# Refining a minibinder against bacterial ribonuclease P protein

The starting design is a 90-residue minibinder that lays its fourth helix across the protein component of bacterial ribonuclease P, with its first two helices and the loop between them touching alongside.

Target: MLAKDIKLSRKDNIREIIEKGTEIRSSYFVIKISPSDSDHTKFAVVVSSKISKKAVERNKLRRRIYEIIRLNLNKFSIEPAEKIVILTRSRAISASYKTLENELIKIL

Starting design: QEARERLEKKYEKELKKELEKGEAFKEEDIPEDVQRELERQFERELRELLGAGFERLAELMVAIFEKNRSEAIMIRMLRVIQRAPRAAAQ

Computed backbone of the complex, before any changes:
Amino acid sequence: MLAKDIKLSRKDNIREIIEKGTEIRSSYFVIKISPSDSDHTKFAVVVSSKISKKAVERNKLRRRIYEIIRLNLNKFSIEPAEKIVILTRSRAISASYKTLENELIKIL
Amino acid sequence: QEARERLEKKYEKELKKELEKGEAFKEEDIPEDVQRELERQFERELRELLGAGFERLAELMVAIFEKNRSEAIMIRMLRVIQRAPRAAAQ
């Protein structure tokens, strides 16, 4: 069984999803949601420079969130398929892996 | 009229399913700013729902909100509810 690509691509116009998508705010994340015609939900993770000025820290957080998403896809409520942009809030930079994992499972 | 009723029943069923999932999470204190944000989102979505004619779904949404204040339940409810007016517009 092949793993599906869960990342939104550059063709998906991520800016439009952020601008026009439905917004839901949570403790660690803001999610922006648009409908998708694809056969599965795809994600983008955005970590603002306002959260950390260090690119290494931002990239580490992004990779961690993508890893959590991949490992927990079967726990998310993802029907119908959607395009989801996950924006991190400041609380996320210092949160443990387990905290971020629990929060994503709660909201997805 | 019949299409709206079918759509409303679909989202009622989905909402009850998501409520059961959200009830499995432990209740935790929600930061006050997040609680206010969720309450504002709740009010907005309720107006959208009523404006689209989903009266039964709106009643269920209010009942859930009054009894269940956990972040998990509130967010799962909002995700389901936001779909209903958009589906009706199509």

On helix 4, binder I75 nestles against target I24, S26 and I107, while binder R76 and R79 hydrogen-bond to the backbone near the target's C-terminus. Every structure and outcome here is a computer prediction, not a laboratory measurement. Replacement positions always refer to the binder, and each round is built on and compared with the best design so far.

## Round 1

Binder V34 rests on target S26, binder E37 meets target R25 and R89, and binder E71 hydrogen-bonds to target S27. Do V to L at position 34, E to K at 37 and E to Y at 71 make this binder stickier?

Result: No, it is predicted to be far less sticky, with no reliable placement on the target. Lysine probably repels the two arginines, but the replacements cannot be judged separately.

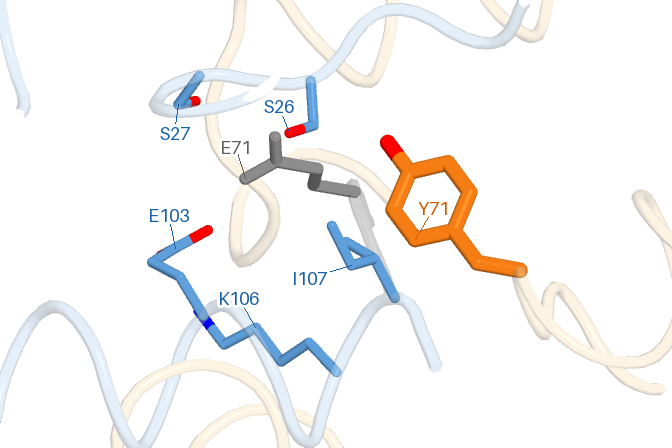
E to Y at position 71, overlaid on the earlier pose, with the old side chain gray, the new one orange and target S26, S27, E103, K106 and I107 blue. Each close-up shows one of several predicted models, with close polar atoms joined by dashes; some don't hold up in repeat predictions, and the text doesn't count them.

## Round 2

Binder D29 sits in the loop, without lasting target contact. Does D to P at position 29 improve or worsen binding?

Result: It improves predicted binding and is carried forward. Proline makes no lasting contact either, so its rigid ring may help by steadying the loop.

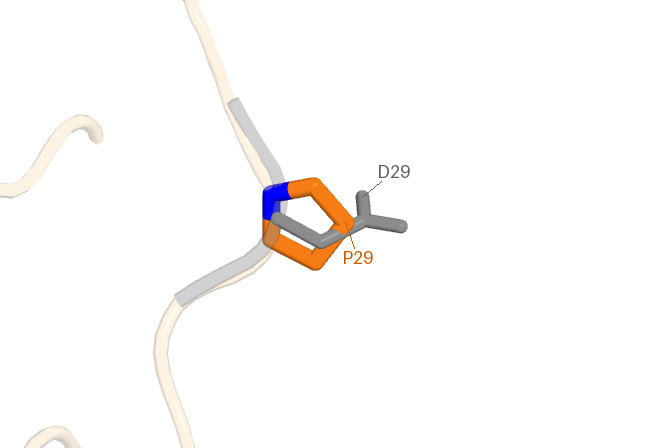
D to P at position 29, with no target residue close enough to draw.

## Round 3

Binder K13, on helix 1, has no regular partner on the target. Could you say whether K to A at position 13 is favourable?

Result: No, it is computed to be strongly unfavourable. Alanine also stays clear, and binder R83 slips off target P80, which hardly explains so large a drop.

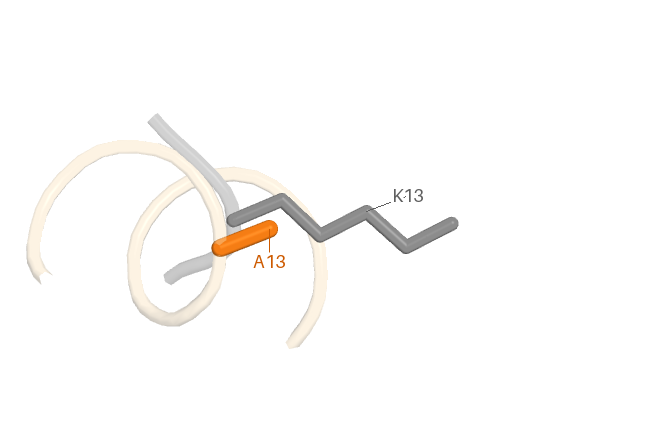
K to A at position 13, with no target residue nearby.

## Round 4

Binder R40, on helix 2, does not engage the target. Is R to E at position 40 an upgrade?

Result: No, a predicted downgrade. Glutamate finds no partner, while binder R79 and R83 gain contacts with target I33 and S77, respectively. The contacts leave the decline unexplained.

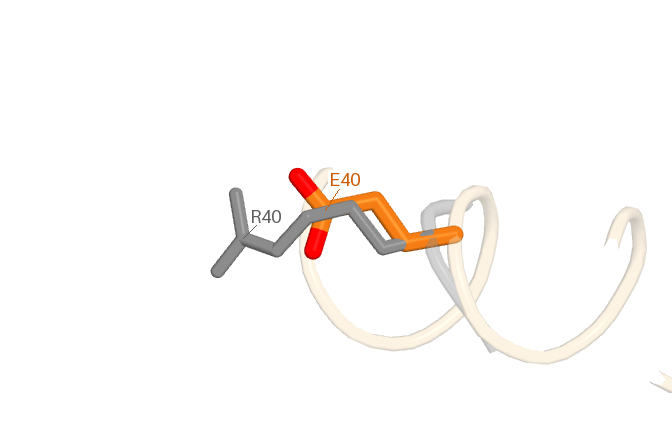
R to E at position 40, with no target residue in range.

## Round 5

Binder I75 sits against target I24, S26 and I107. Does I to V at position 75 make the binder stickier?

Result: No, much less sticky in the prediction, and its pose becomes uncertain. Valine is just one carbon smaller, which suggests that this largely hydrophobic patch needs isoleucine's full reach.

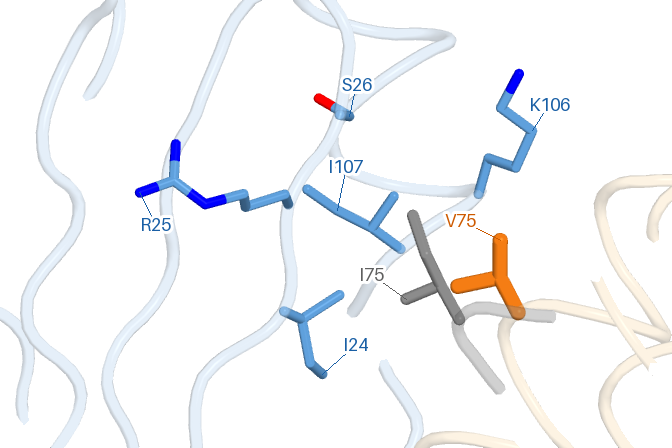
I to V at position 75, among target I24, R25, S26, K106 and I107.

## Round 6

Binder K21, on helix 1, hydrogen-bonds to target S77, while binder E27 (loop) and E48 (helix 2) lack steady partners. Do K to R at position 21, E to P at 27 and E to K at 48 improve or worsen binding?

Result: They improve modelled binding, and all three join P29 in the best design so far. Binder R21 bonds to the backbone of target K75, binder K48 grazes target T22, and the new proline stays free. Binder F25 gains packing on target N102, as do binder E71 and I75 on target K106, although binder E18 and R76 give up hydrogen bonds. Snugger packing may explain the gain, but no single replacement can be credited.

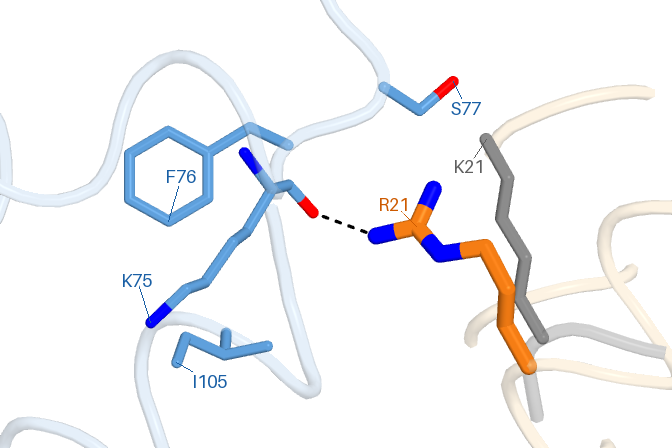
K to R at position 21, beside target K75, F76, S77 and I105.

## Round 7

Binder F25, in the loop, covers target N102, I105 and K106. Binder E37 forms salt bridges with target R25 and R89, as binder R83 does with target E82. Are F to I at position 25, E to N at 37 and R to K at 83 favourable?

Result: No, they are predicted to be highly unfavourable. Isoleucine reaches only target K106, and the asparagine and lysine make hydrogen bonds but no salt bridges. Both reduced packing and lost charge pairing could contribute.

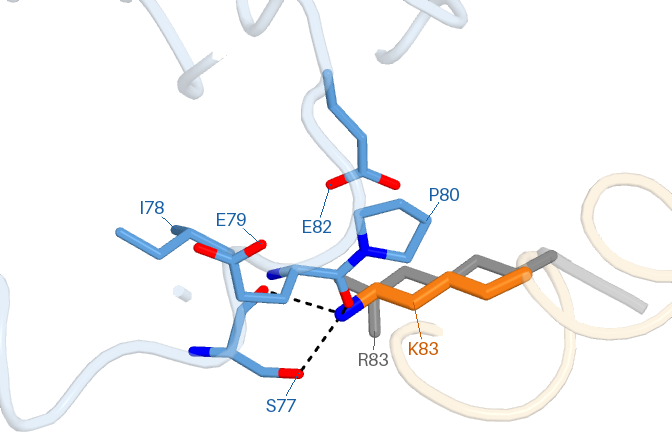
R to K at position 83, near target S77, E79, P80 and E82.

## Round 8

Binder V62 lies on helix 3, off the interface. Is V to Q at position 62 an upgrade?

Result: No, more of a sidegrade in the prediction, and it is not kept. Glutamine also stays off the target, which probably explains the tolerance despite some shifted contacts elsewhere.

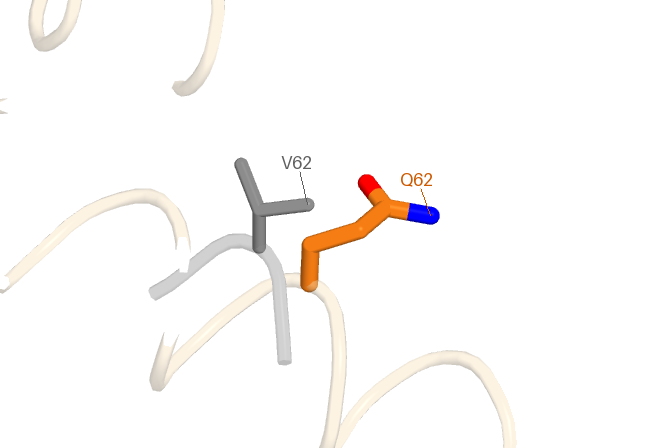
V to Q at position 62, with no target residue nearby.

## Round 9

Along helix 4, E71 bonds to target S27 and K106, I75 fills the patch by target I24, and R86 pairs with target E82. Do E to Q at position 71, I to T at 75 and R to A at 86 make the binder stickier?

Result: No, it is expected to be far less sticky, and no dependable pose emerges. Given round 5, the smaller, polar threonine is a likely culprit, though removing the charges may also hurt.

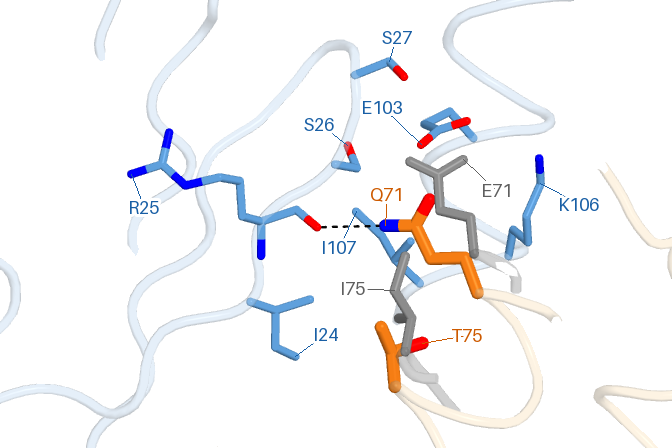
E to Q at position 71 and I to T at 75, by target I24, S26, S27, K106 and I107.

## Round 10

Binder F25 leans on target N102, I105 and K106, binder I30 brushes target S27, and binder E71 bonds to target S27 and K106. Do F to Y at position 25, I to L at 30 and E to Q at 71 improve or worsen binding?

Result: They sharply worsen predicted binding and leave the pose unresolved. Neutral glutamine cannot keep the salt bridge to target K106, a possible cause that this combination does not isolate.

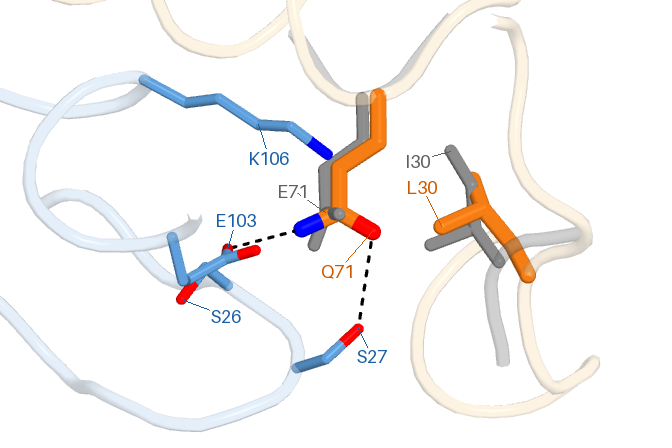
E to Q at position 71 and I to L at 30, near target S26, S27, E103 and K106.

## Round 11

Binder I30 skims target S27, binder E37 pairs with target R25 and R89, and binder E71 with target K106. Would you call I to V at position 30, E to F at 37 and E to W at 71 favourable?

Result: No, very unfavourable as modelled, with no trustworthy placement. Bulky aromatics are plausibly poor substitutes for acids facing these positive charges.

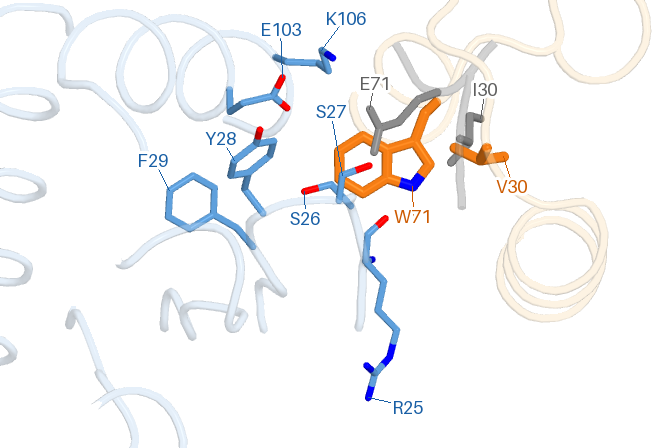
E to W at position 71 and I to V at 30, overlaid on the earlier pose near target S26, S27, Y28, E103 and K106.

## Round 12

Binder F25 and A72 both press on target K106, while binder E45, on helix 2, just reaches target T22. Are F to S at position 25, E to D at 45 and A to E at 72 an upgrade?

Result: No, a large predicted downgrade. Serine lets go of the target, aspartate grazes target R25, and the new glutamate still rests on target K106. Losing the phenyl ring's broad surface may be the main cost, though it is not tested alone.

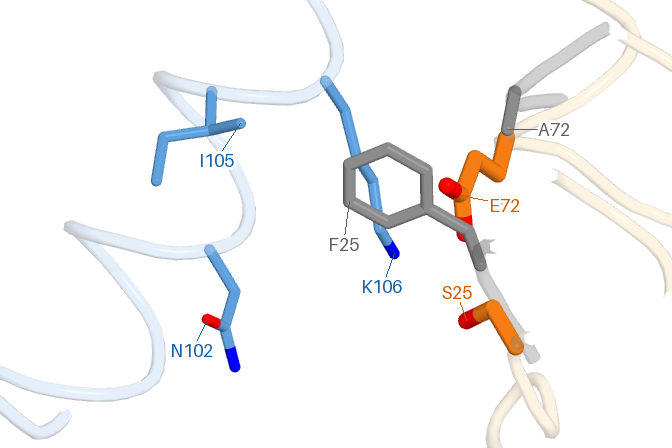
F to S at position 25 and A to E at 72, beside target N102, I105 and K106.

## Round 13

Binder E14, on helix 1, makes no sustained target contact. Does E to K at position 14 make the binder stickier?

Result: No, it is computed to be less sticky. Lysine only brushes target E79, and the packing gained on target N102 and K106 in round 6 disappears. New hydrogen bonds to target S77 apparently do not compensate.

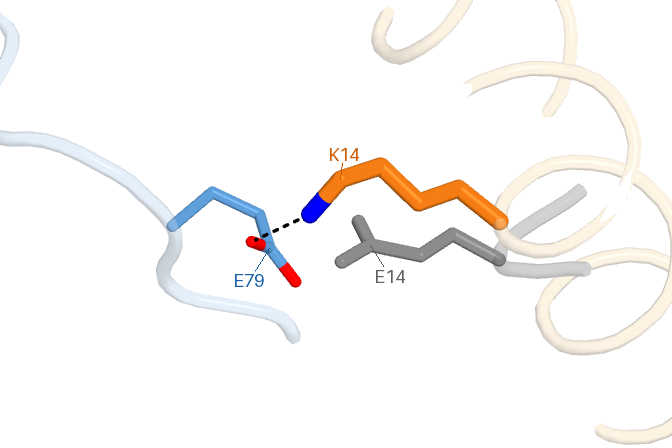
E to K at position 14, near target E79.

## Round 14

Binder Q41, on helix 2, lies against target E23 and hydrogen-bonds to its backbone. Does Q to S at position 41 improve or worsen binding?

Result: Neither; the prediction looks neutral, and glutamine stays. The shorter serine loses the contact, suggesting that this hydrogen bond is dispensable.

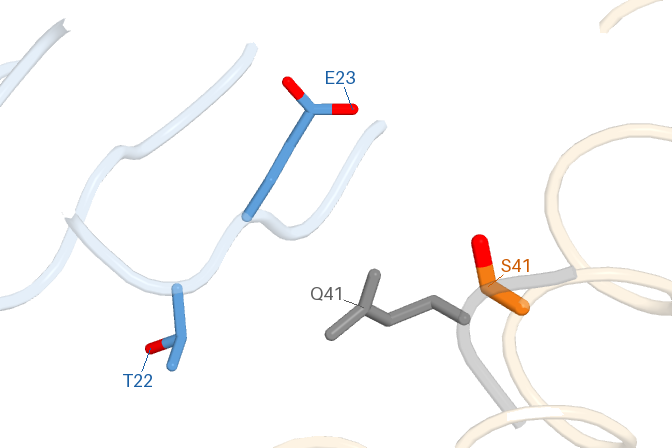
Q to S at position 41, by target T22 and E23.

## Round 15

On helix 4, R76 bonds to the backbone of target K106, L78 touches target I24, and R83 engages target S77, E79, P80 and E82. Could you say whether R to L at position 76, L to N at 78 and R to K at 83 are favourable?

Result: No, they are predicted to be deeply unfavourable, and the pose is uncertain. Leucine's side chain cannot hydrogen-bond, asparagine is a poor hydrophobic partner, and lysine offers fewer donors than arginine. Any of these could matter.

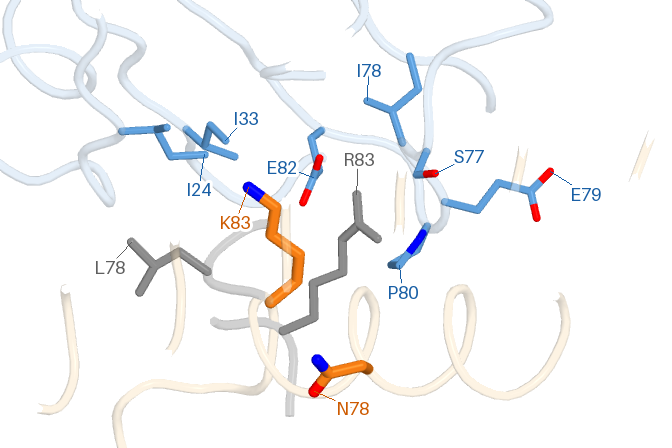
R to K at position 83 and L to N at 78, near target I24, I33, S77, P80 and E82.

## Round 16

Binder E18, on helix 1, makes only glancing contact with target S77. Is E to L at position 18 an upgrade?

Result: No, a steep downgrade in predicted binding. Leucine finds no partner, binder R21 releases target K75, and binder F25 leaves target N102 and I105. The harm seems indirect, and comes despite a new salt bridge from binder E28 to target K106.

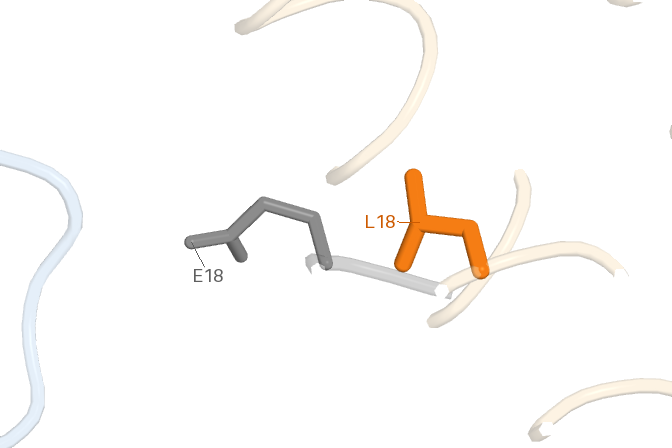
E to L at position 18, with the old binder overlaid on the new pose and no target residue in range.

## Round 17

Binder R21 bonds to the backbone of target K75, binder K26 sits free in the loop, and binder L78 rests on target I24. Do R to K at position 21, K to G at 26 and L to I at 78 make the binder stickier?

Result: No, far less sticky as modelled. Lysine returns to target S77 and isoleucine still meets target I24, but the packing gained in round 6 is lost. Arginine may support that arrangement, or glycine may loosen the loop.

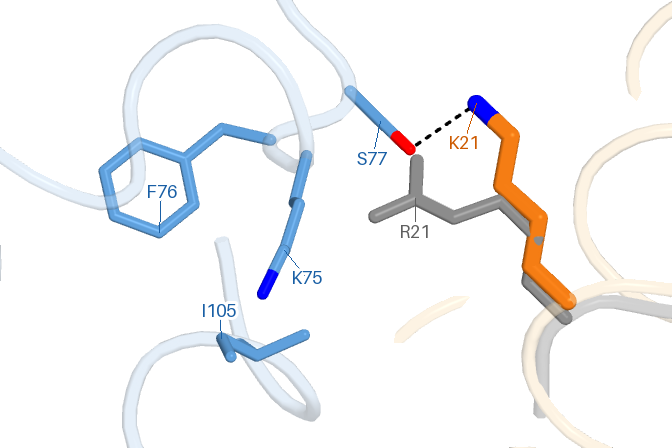
R to K at position 21, beside target K75, F76, S77 and I105.

## Round 18

Binder R21 holds the backbone of target K75, binder P31 lightly touches target S27 and R91, and binder A72 abuts target K106. Do R to N at position 21, P to I at 31 and A to I at 72 improve or worsen binding?

Result: They greatly worsen predicted binding, leaving no convincing pose. Shorter reach at 21, a floppier loop and crowding at 72 are all possible causes.

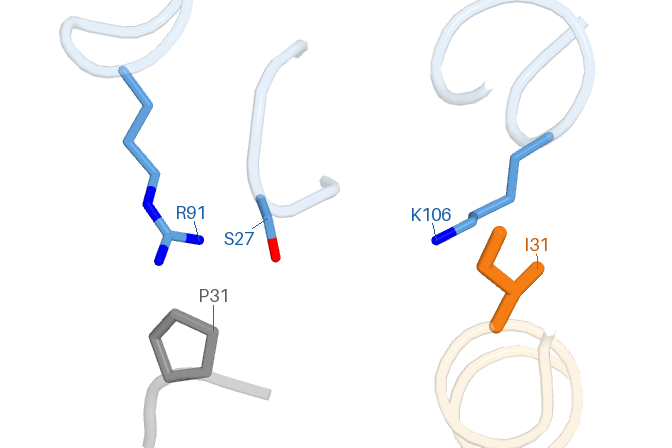
P to I at position 31, overlaid on the earlier pose near target S27, R91 and K106.

## What does this target want from a binder?

The best design overall comes from round 6. It carries R21, P27, P29 and K48, and is predicted to bind far better than the start, with a confidently modelled interface.

Final design: QEARERLEKKYEKELKKELERGEAFKPEPIPEDVQRELERQFERELRKLLGAGFERLAELMVAIFEKNRSEAIMIRMLRVIQRAPRAAAQ

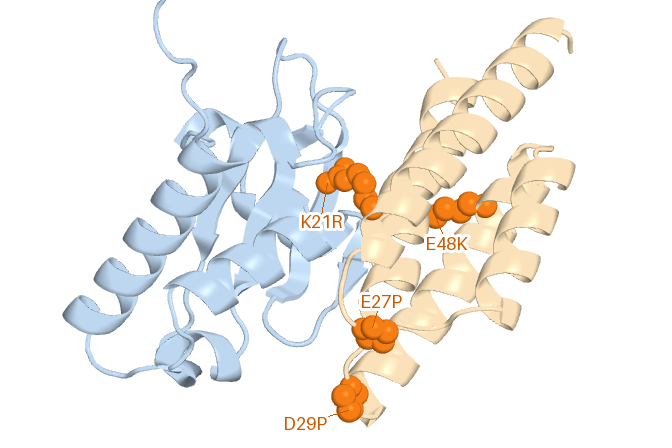
The whole final complex, with the target pale blue, the binder pale orange and side chains that differ from the start as orange spheres.

The predictions favour hydrophobic packing bordered by complementary charges. The clearest requirement is isoleucine at binder position 75, against target I24 and I107, where even valine falls well short. Combined replacements point less directly to phenylalanine at 25, glutamate at 37 facing target R25 and R89, and glutamate at 71 facing target S27 and K106. In the modelled complex, binder arginines 21, 76, 79 and 83 hydrogen-bond to the target backbone, while 79, 83 and 86 pair with target E82. Proline is favoured at loop position 29, and positions 41 and 62 each tolerate the replacement tried.

The predictions argue against shrinking the hydrophobic anchors or stripping the charge from the paired acids. They also counsel care on helix 1, where replacements at 13, 14 and 18 weaken computed binding despite little or no direct contact with the target.